Student: How can a small binder grip a site where greasy side chains lie among charges of both signs and exposed backbone? The target is a bacterial L-threonylcarbamoyladenylate synthase.

Target sequence: MSDQIYIYPTDTVWGIGANINSWKAQEKIKAIKKSSADRPMSVLFPGTSMLKEYVDYPSNWDSLFDLEITFLIPIGWCKREIPSWITKGPYLGIRCFRNDEIDSIREVENAPITSTSLNLAGGDPIITCEDATSFLENAAPTAEMINLQVHKMSGMSSTIVKVEEKDIYEIIRSGTNLEKIKRALGLPAT

Starting minibinder: RIVYLERSSLDPDRDMDFELPDGSYILLFPDGSFLWIDPNGDLEYYEAEEFEDVLRRHGAILR

A model of the two together, with the target as the first chain:
């Protein structure tokens, strides 16, 4: 288990996170972001094979994860324990996607990682490599920035979908791909 | 910009969600605990006793 903090590109914005099993890394991330929060954080699963190890979820979601969705799933869907420093409420926020940078983190950590935006709490998201590098140097010098290829990020927040039961969905936060997500989940168009 | 949230508008029998003046959201649970969702979509969990303080920090007052 590693206490390493990673700065990594996503399909939406630059992220910061660490192995969910490291309490120390999560406390460092909170200090870097100047966050006053008690948890939860969202968790990023690098690929559906890892997600299936942790969560019992509908198989039709596998084709949806490329739509930049954050699902708020009932914590009772977890078939492996998620550490108490990650979530305390009835839901866990999950994302599931891959890129070369996230795959390299997975190879080292072999665990899900926390998923939060690269910024100070309440600040604007970072969408450029230049701004991510500046954040690393000024605020997070102990983090490892991983940037193996050029990324175009949407610069938008993910759409957040609350799930109470296998087919009961509510859009909590409108973000990228909203209408396509609504259609895929059987929700009324805007 | 201060927004007032009426206690009478809260339904203790179900989850409720609403947007705050700064573009953040609250997902409120029946036991009074809640998620605060910042404008970037990052999640924070709070216990019920923090509700009025978190509202005030984000531009709302419970009355």

Tutor: It has to cover the nonpolar surface while giving partners to the polar groups it buries. The structures and binding effects discussed here are all computed, not measured.

At the start, binder Asp15 pairs with target Lys162, and binder Asp42 with target Lys33. Binder Phe29 rests on target Pro90 and Tyr91, while the binder loop at Pro39 and Asn40 supplies hydrogen bonds. Each design is compared with the incumbent, the best so far.

Student: What does R57K do to the binder?

Tutor: It is predicted to be harmless, with no real gain. Arginine and lysine in this helix position both only graze target Ser36. The starting design stays.

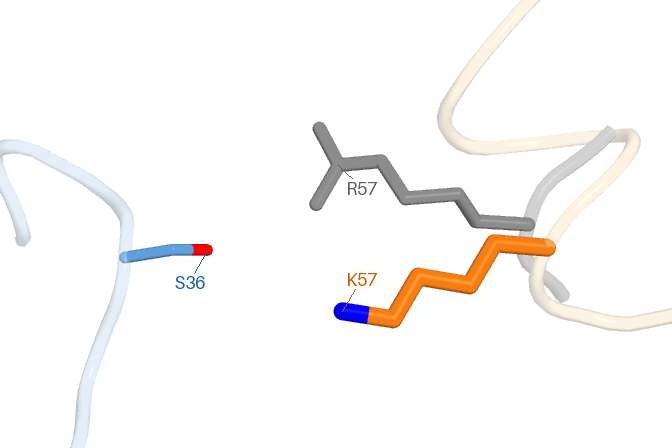
R57K beside target Ser36, with the old side chain gray, the new one orange and target residues blue. The close-ups each come from a single predicted structure, whose polar contacts are dashed; a bond that most other predictions lack is treated as absent in the text.

Student: And D17H?

Tutor: This substitution is predicted to be helpful. Binder Asp17 lies against target Ile172, but its negative charge sits near target Glu170. Histidine keeps the Ile172 contact and both packs and hydrogen-bonds with Glu170, so the gain plausibly comes from turning a repulsion into a partnership. Although binder Leu43 slips off target Leu72, this design becomes the incumbent.

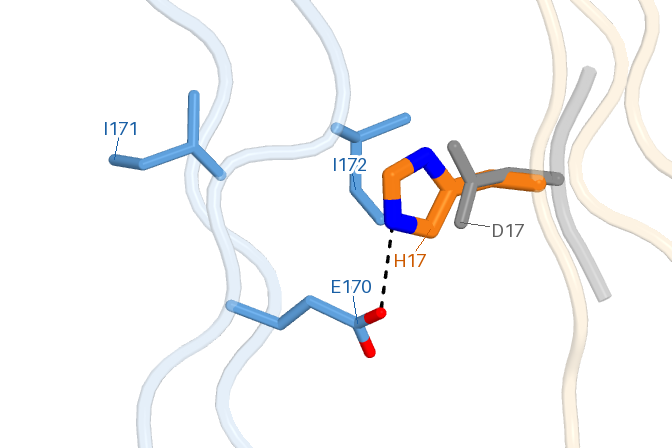
D17H with target Glu170, Ile171 and Ile172.

Student: What about L35W/R57E?

Tutor: Together they are predicted to be helpful, and both are carried forward. Binder Leu35 hardly reaches target Pro40 and Leu72. Tryptophan lies against both, adds target Tyr91 and hydrogen-bonds to the backbone of target Lys88. An indole suits such a spot, offering a broad nonpolar face with an NH on its edge. Binder position 57 has no lasting contact before or after, so Trp35 is the likelier cause, though this design cannot separate them.

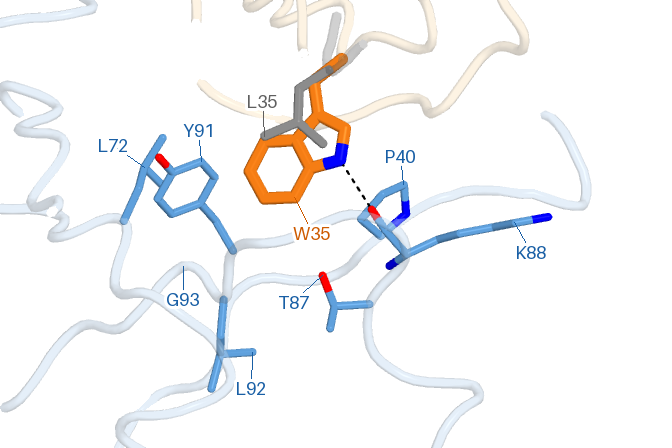
L35W with target residues including Pro40, Leu72, Lys88 and Tyr91.

Student: How does I37Y fare?

Tutor: The prediction is that it is very harmful. Binder Ile37 only brushes target Ile160 and Ile172, whereas tyrosine packs on Ile172 and hydrogen-bonds to its backbone. However, binder Tyr25 loses its hold on target Ile172 and Arg173, and binder His17 loses a hydrogen bond it has in the incumbent, to the backbone of target Ile171. The larger ring seems to gain its contacts by displacing its neighbors.

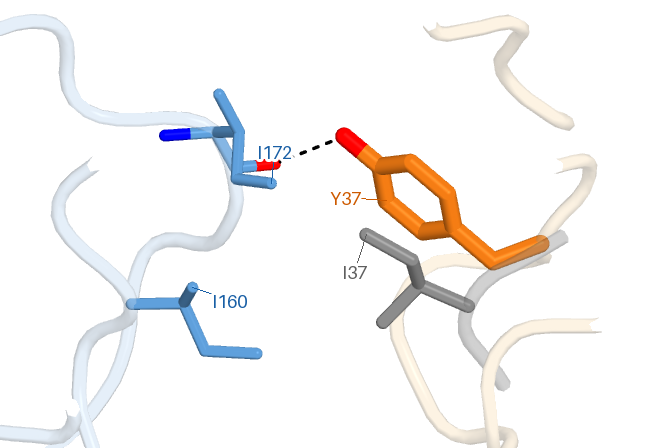
I37Y with target Ile160 and Ile172.

Student: What happens with D15N?

Tutor: It is predicted to be strongly harmful. Asparagine retains the aspartate's packing and hydrogen bond with target Tyr91, and escapes the nearby negative charge of target Glu164. But the salt bridge and packing with target Lys162 disappear. Since the side chains are so alike in shape, the lysine pairing appears to be worth much more than the repulsion costs.

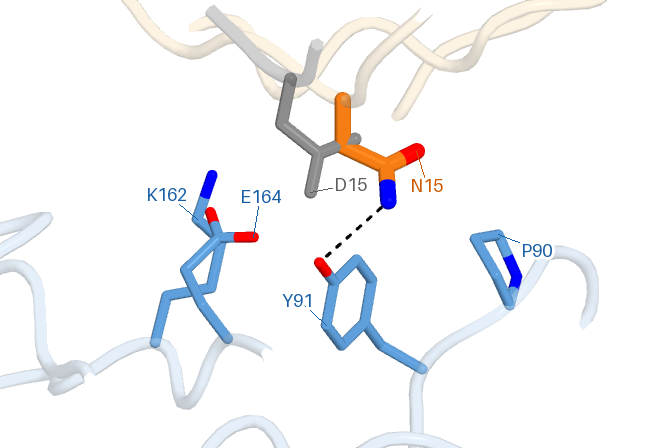
D15N with target Pro90, Tyr91, Lys162 and Glu164.

Student: And H17Y?

Tutor: That is also predicted to be very harmful. Tyrosine still lies on target Ile172, but gives up the histidine's packing on target Glu170, and its backbone hydrogen bond goes to target Ile172 instead of Ile171. Binder Tyr25 loses Ile172 as well. Removing the original negative charge is apparently not enough, and the smaller ring probably fits this space better.

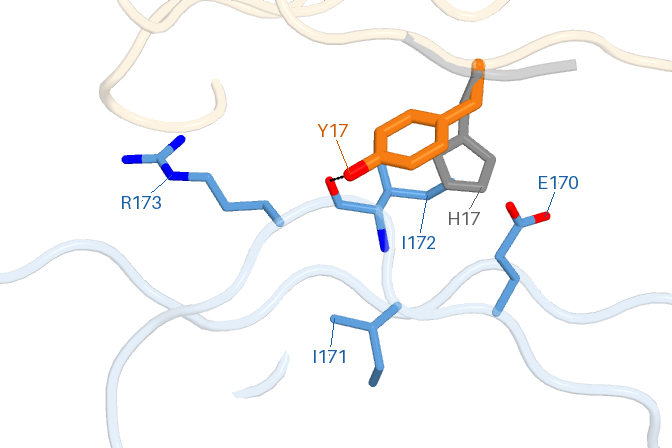
H17Y with target Glu170, Ile171, Ile172 and Arg173.

Student: What does W35V give?

Tutor: A change predicted to be harmful. Valine touches target Met41, but abandons target Pro40, Leu72 and Tyr91 and cannot make the hydrogen bond to the Lys88 backbone. Some packing appears elsewhere, while binder Asp42 loses a salt bridge to target Arg39. With Glu57 still in the binder, this supports a real contribution from Trp35, which stays.

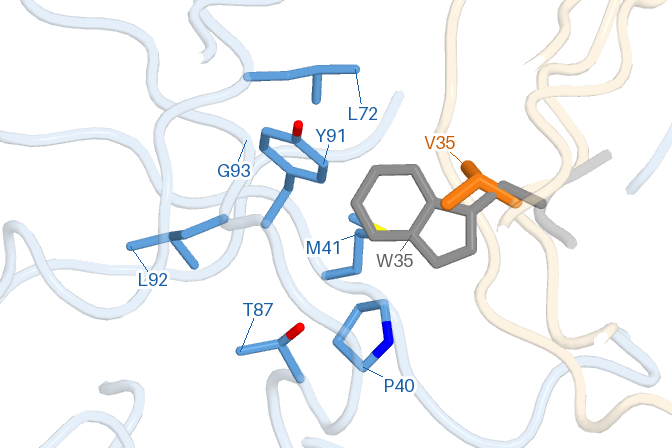
W35V with target residues including Pro40, Met41, Leu72 and Tyr91.

Student: What about E6D?

Tutor: It is predicted to be harmless. Neither acid at this binder position holds any contact with the target. Binder Tyr45 stops packing on target Asp38, with no evident cost, and the incumbent stands.

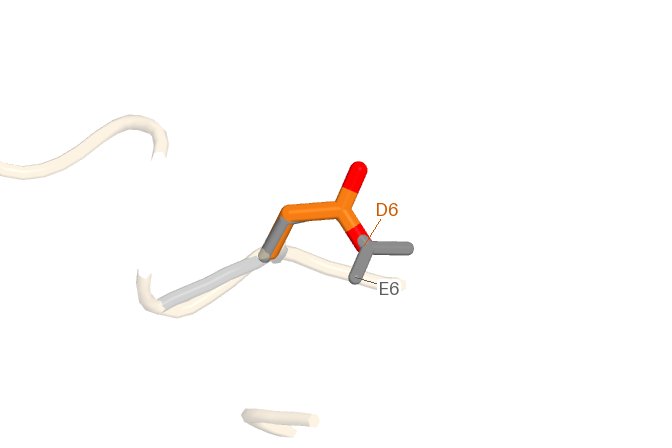
E6D, with no target residue near enough to show.

Student: And L43I?

Tutor: Harmless is the prediction here too, and it is not adopted. Leucine and isoleucine are the same size and both lie against target Pro40, so moving the branch reaches nothing new.

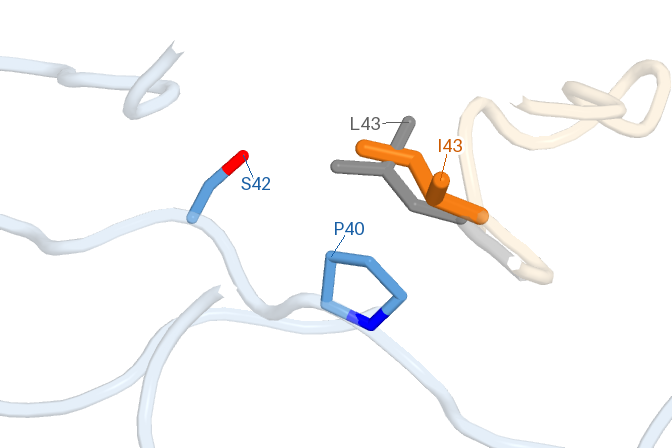
L43I with target Pro40 and Ser42.

Student: How about L43F?

Tutor: This one is predicted to be helpful, and gives a new incumbent. Phenylalanine keeps the leucine's contact with target Pro40 and extends to target Leu72 and Ile160. The ring probably spans a nonpolar patch that the smaller side chains cover only partly. Next door, binder Glu44 gains packing on target Ala37, while binder Asp42 gives up a hydrogen bond to target Thr116.

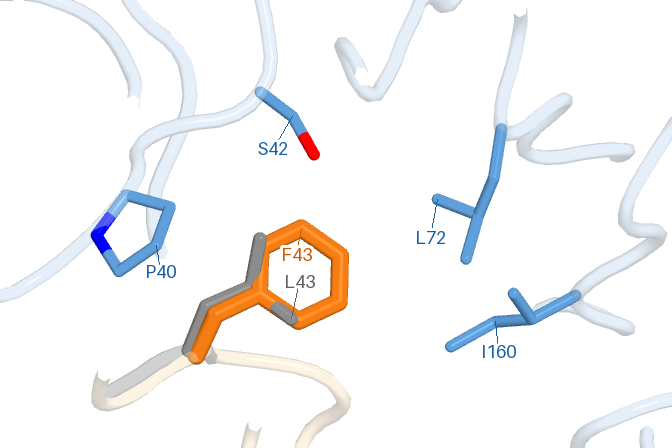
L43F with target Pro40, Ser42, Leu72 and Ile160.

Student: What follows from W35F?

Tutor: It is predicted to be harmful. Phenylalanine still covers target Pro40 and Tyr91, but misses Leu72 and has no NH for the Lys88 backbone. Binder Glu44 and Tyr45 also lose contacts with target Ala37 and Asp38, and new polar contacts with target Arg39 and Thr116 do not compensate. Tryptophan's reach and its hydrogen bond may both matter, but they are lost together here.

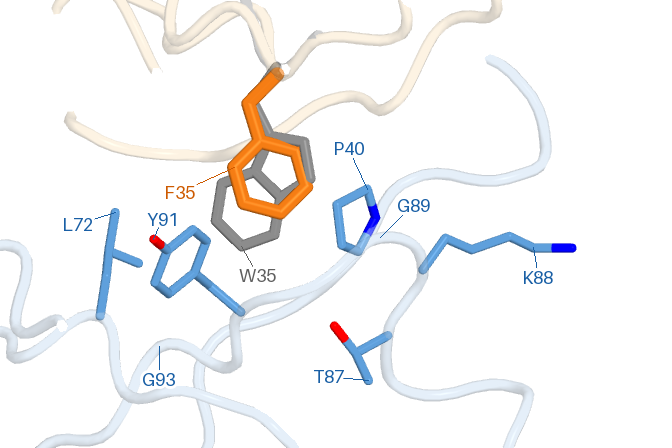
W35F with target residues including Pro40, Leu72, Lys88 and Tyr91.

Student: And I61R?

Tutor: The substitution is predicted to be harmless, though it is not kept. Trading a greasy side chain for a charged one is a big chemical step, but neither engages the target from this binder strand.

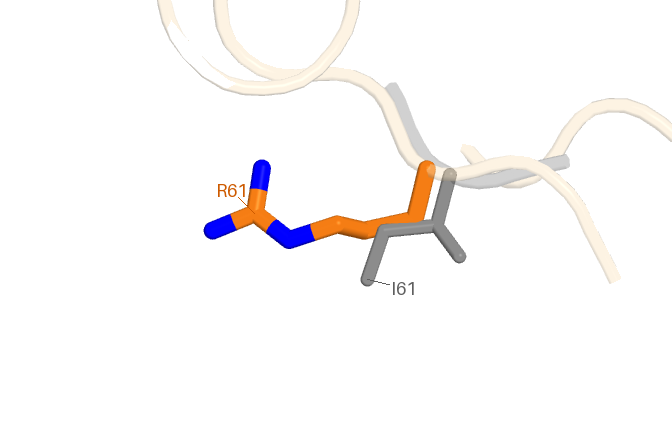
I61R, with no target residue within drawing range.

Student: What about W35R/W36F?

Tutor: The pair is predicted to be severely harmful. Arginine keeps the packing on target Pro40 and hydrogen-bonds to target Thr87 and the backbones of Lys88 and Tyr91. Yet the packing on target Leu72 and Tyr91 is gone, suggesting that polar bonds cannot replace nonpolar coverage here. Binder position 36 has no stable target contact with either ring, but could affect the binder's own fold, so the blame cannot be assigned to one substitution.

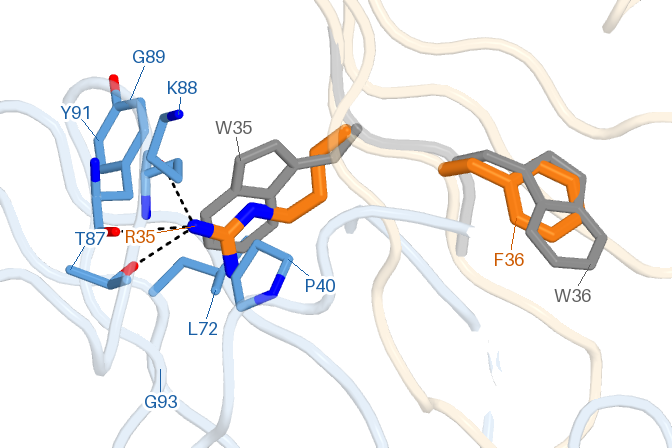
W35R/W36F with target residues including Pro40, Leu72, Thr87, Lys88 and Tyr91.

Student: What does R1Q do?

Tutor: It is predicted to be harmless. The binder's first residue makes no persistent contact with the target, charged or neutral, and the incumbent is unchanged.

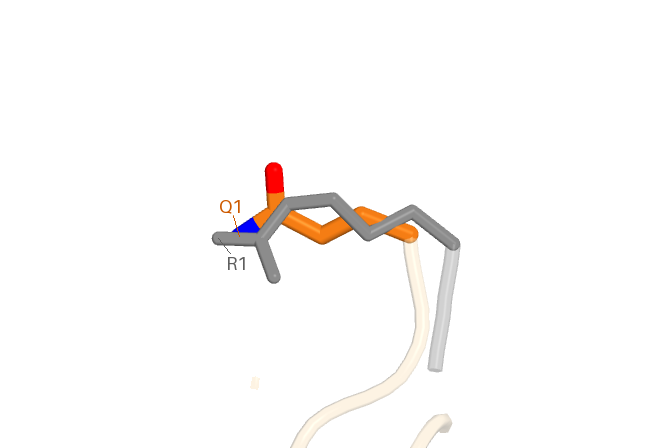
R1Q, with no target residue close enough to appear.

Student: And S9D?

Tutor: Again the predicted effect is harmless, with nothing to carry forward. The added charge sits in a binder loop where neither serine nor aspartate finds a target partner.

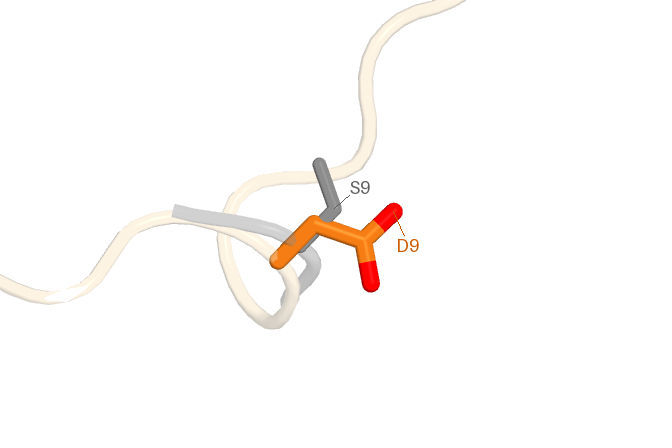
S9D, with no neighboring target residue to draw.

Student: How does D15E/E47D fare?

Tutor: This combination is predicted to be harmful. Binder Glu15 preserves the contacts with target Tyr91 and Lys162, salt bridge included, but its longer side chain brings the charge near target Glu170 as well as Glu164. Shortening binder Glu47 removes a glancing contact with target Lys88. The added repulsion is a reasonable explanation, though either substitution could contribute.

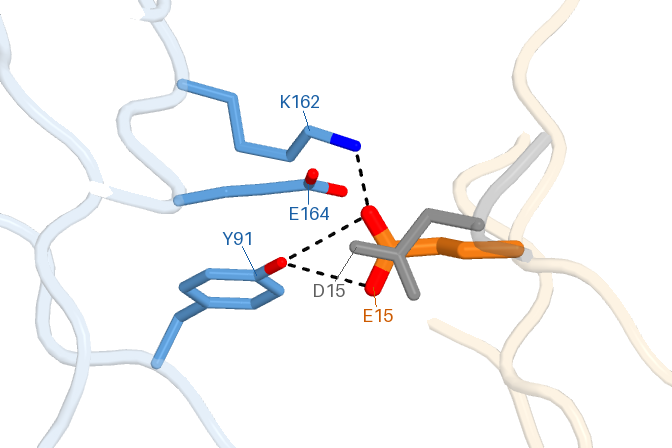
D15E with target Tyr91, Lys162 and Glu164.

Student: What about E6D on the present incumbent, which has Phe43?

Tutor: As before, it is predicted to be harmless and is not retained. Binder position 6 remains out of contact with the target.

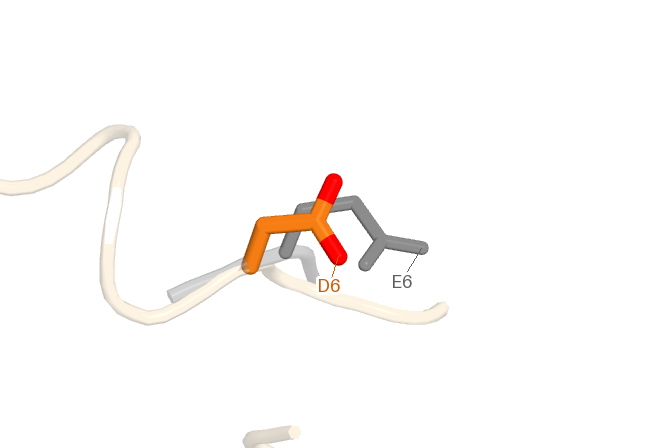
E6D, with no target residue nearby to display.

Student: And L27A/D38L?

Tutor: They are predicted to be very harmful. In the incumbent, binder Leu27 rests against target Lys162, the partner of binder Asp15, and binder Asp38 just skims target Arg173. With both substitutions, no reliable bound arrangement emerges, so there are no new contacts to interpret. Alanine may remove support for the lysine, or leucine may disturb the adjoining binder loop, but both ideas are conjecture.

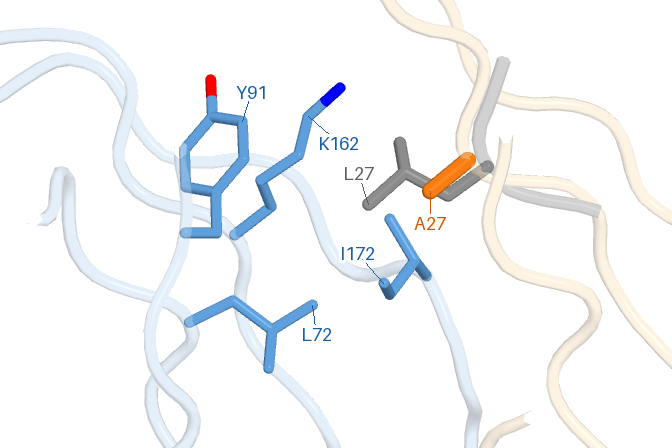
L27A with target Leu72, Tyr91, Lys162 and Ile172.

Student: Which design comes out best overall?

Tutor: The one carrying D17H/L35W/L43F/R57E. It is predicted to bind far better than the start, and its modelled interface is confident.

Final sequence: RIVYLERSSLDPDRDMHFELPDGSYILLFPDGSFWWIDPNGDFEYYEAEEFEDVLREHGAILR

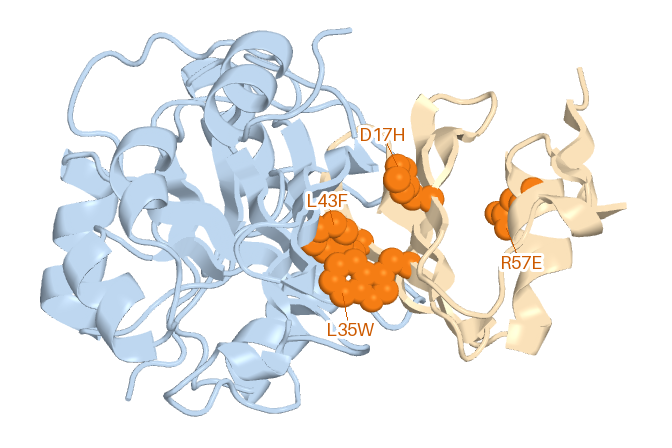
The final complex, with the target pale blue, the binder pale orange and side chains that differ from the start as orange spheres.

Student: So what does this target want from a binder?

Tutor: The predictions favor large aromatics over the nonpolar patch around target Pro40 and Leu72. At binder position 35 that means tryptophan, which also reaches target Tyr91 and the Lys88 backbone. At 43 it means phenylalanine, which extends to target Ile160. Beside the target's charged strands, they favor a short acid at binder 15 for target Lys162, and histidine at binder 17 against target Glu170 and Ile172.

Binder Tyr25, Leu27, Phe29, Glu44 and Tyr45 supply further packing, with polar anchors at Pro39, Asn40 and Asp42, though none of these is substituted on its own. The substitutions tried alone at binder positions 1, 6, 9, 57 and 61 make little predicted difference.

The predictions argue against neutralizing binder Asp15, putting acids near target Glu170, replacing binder Trp35 with something smaller or charged, and crowding target Ile172 with tyrosine at binder 17 or 37. Extra bulk is favored where it covers open nonpolar surface and leaves the neighbors' packing in place.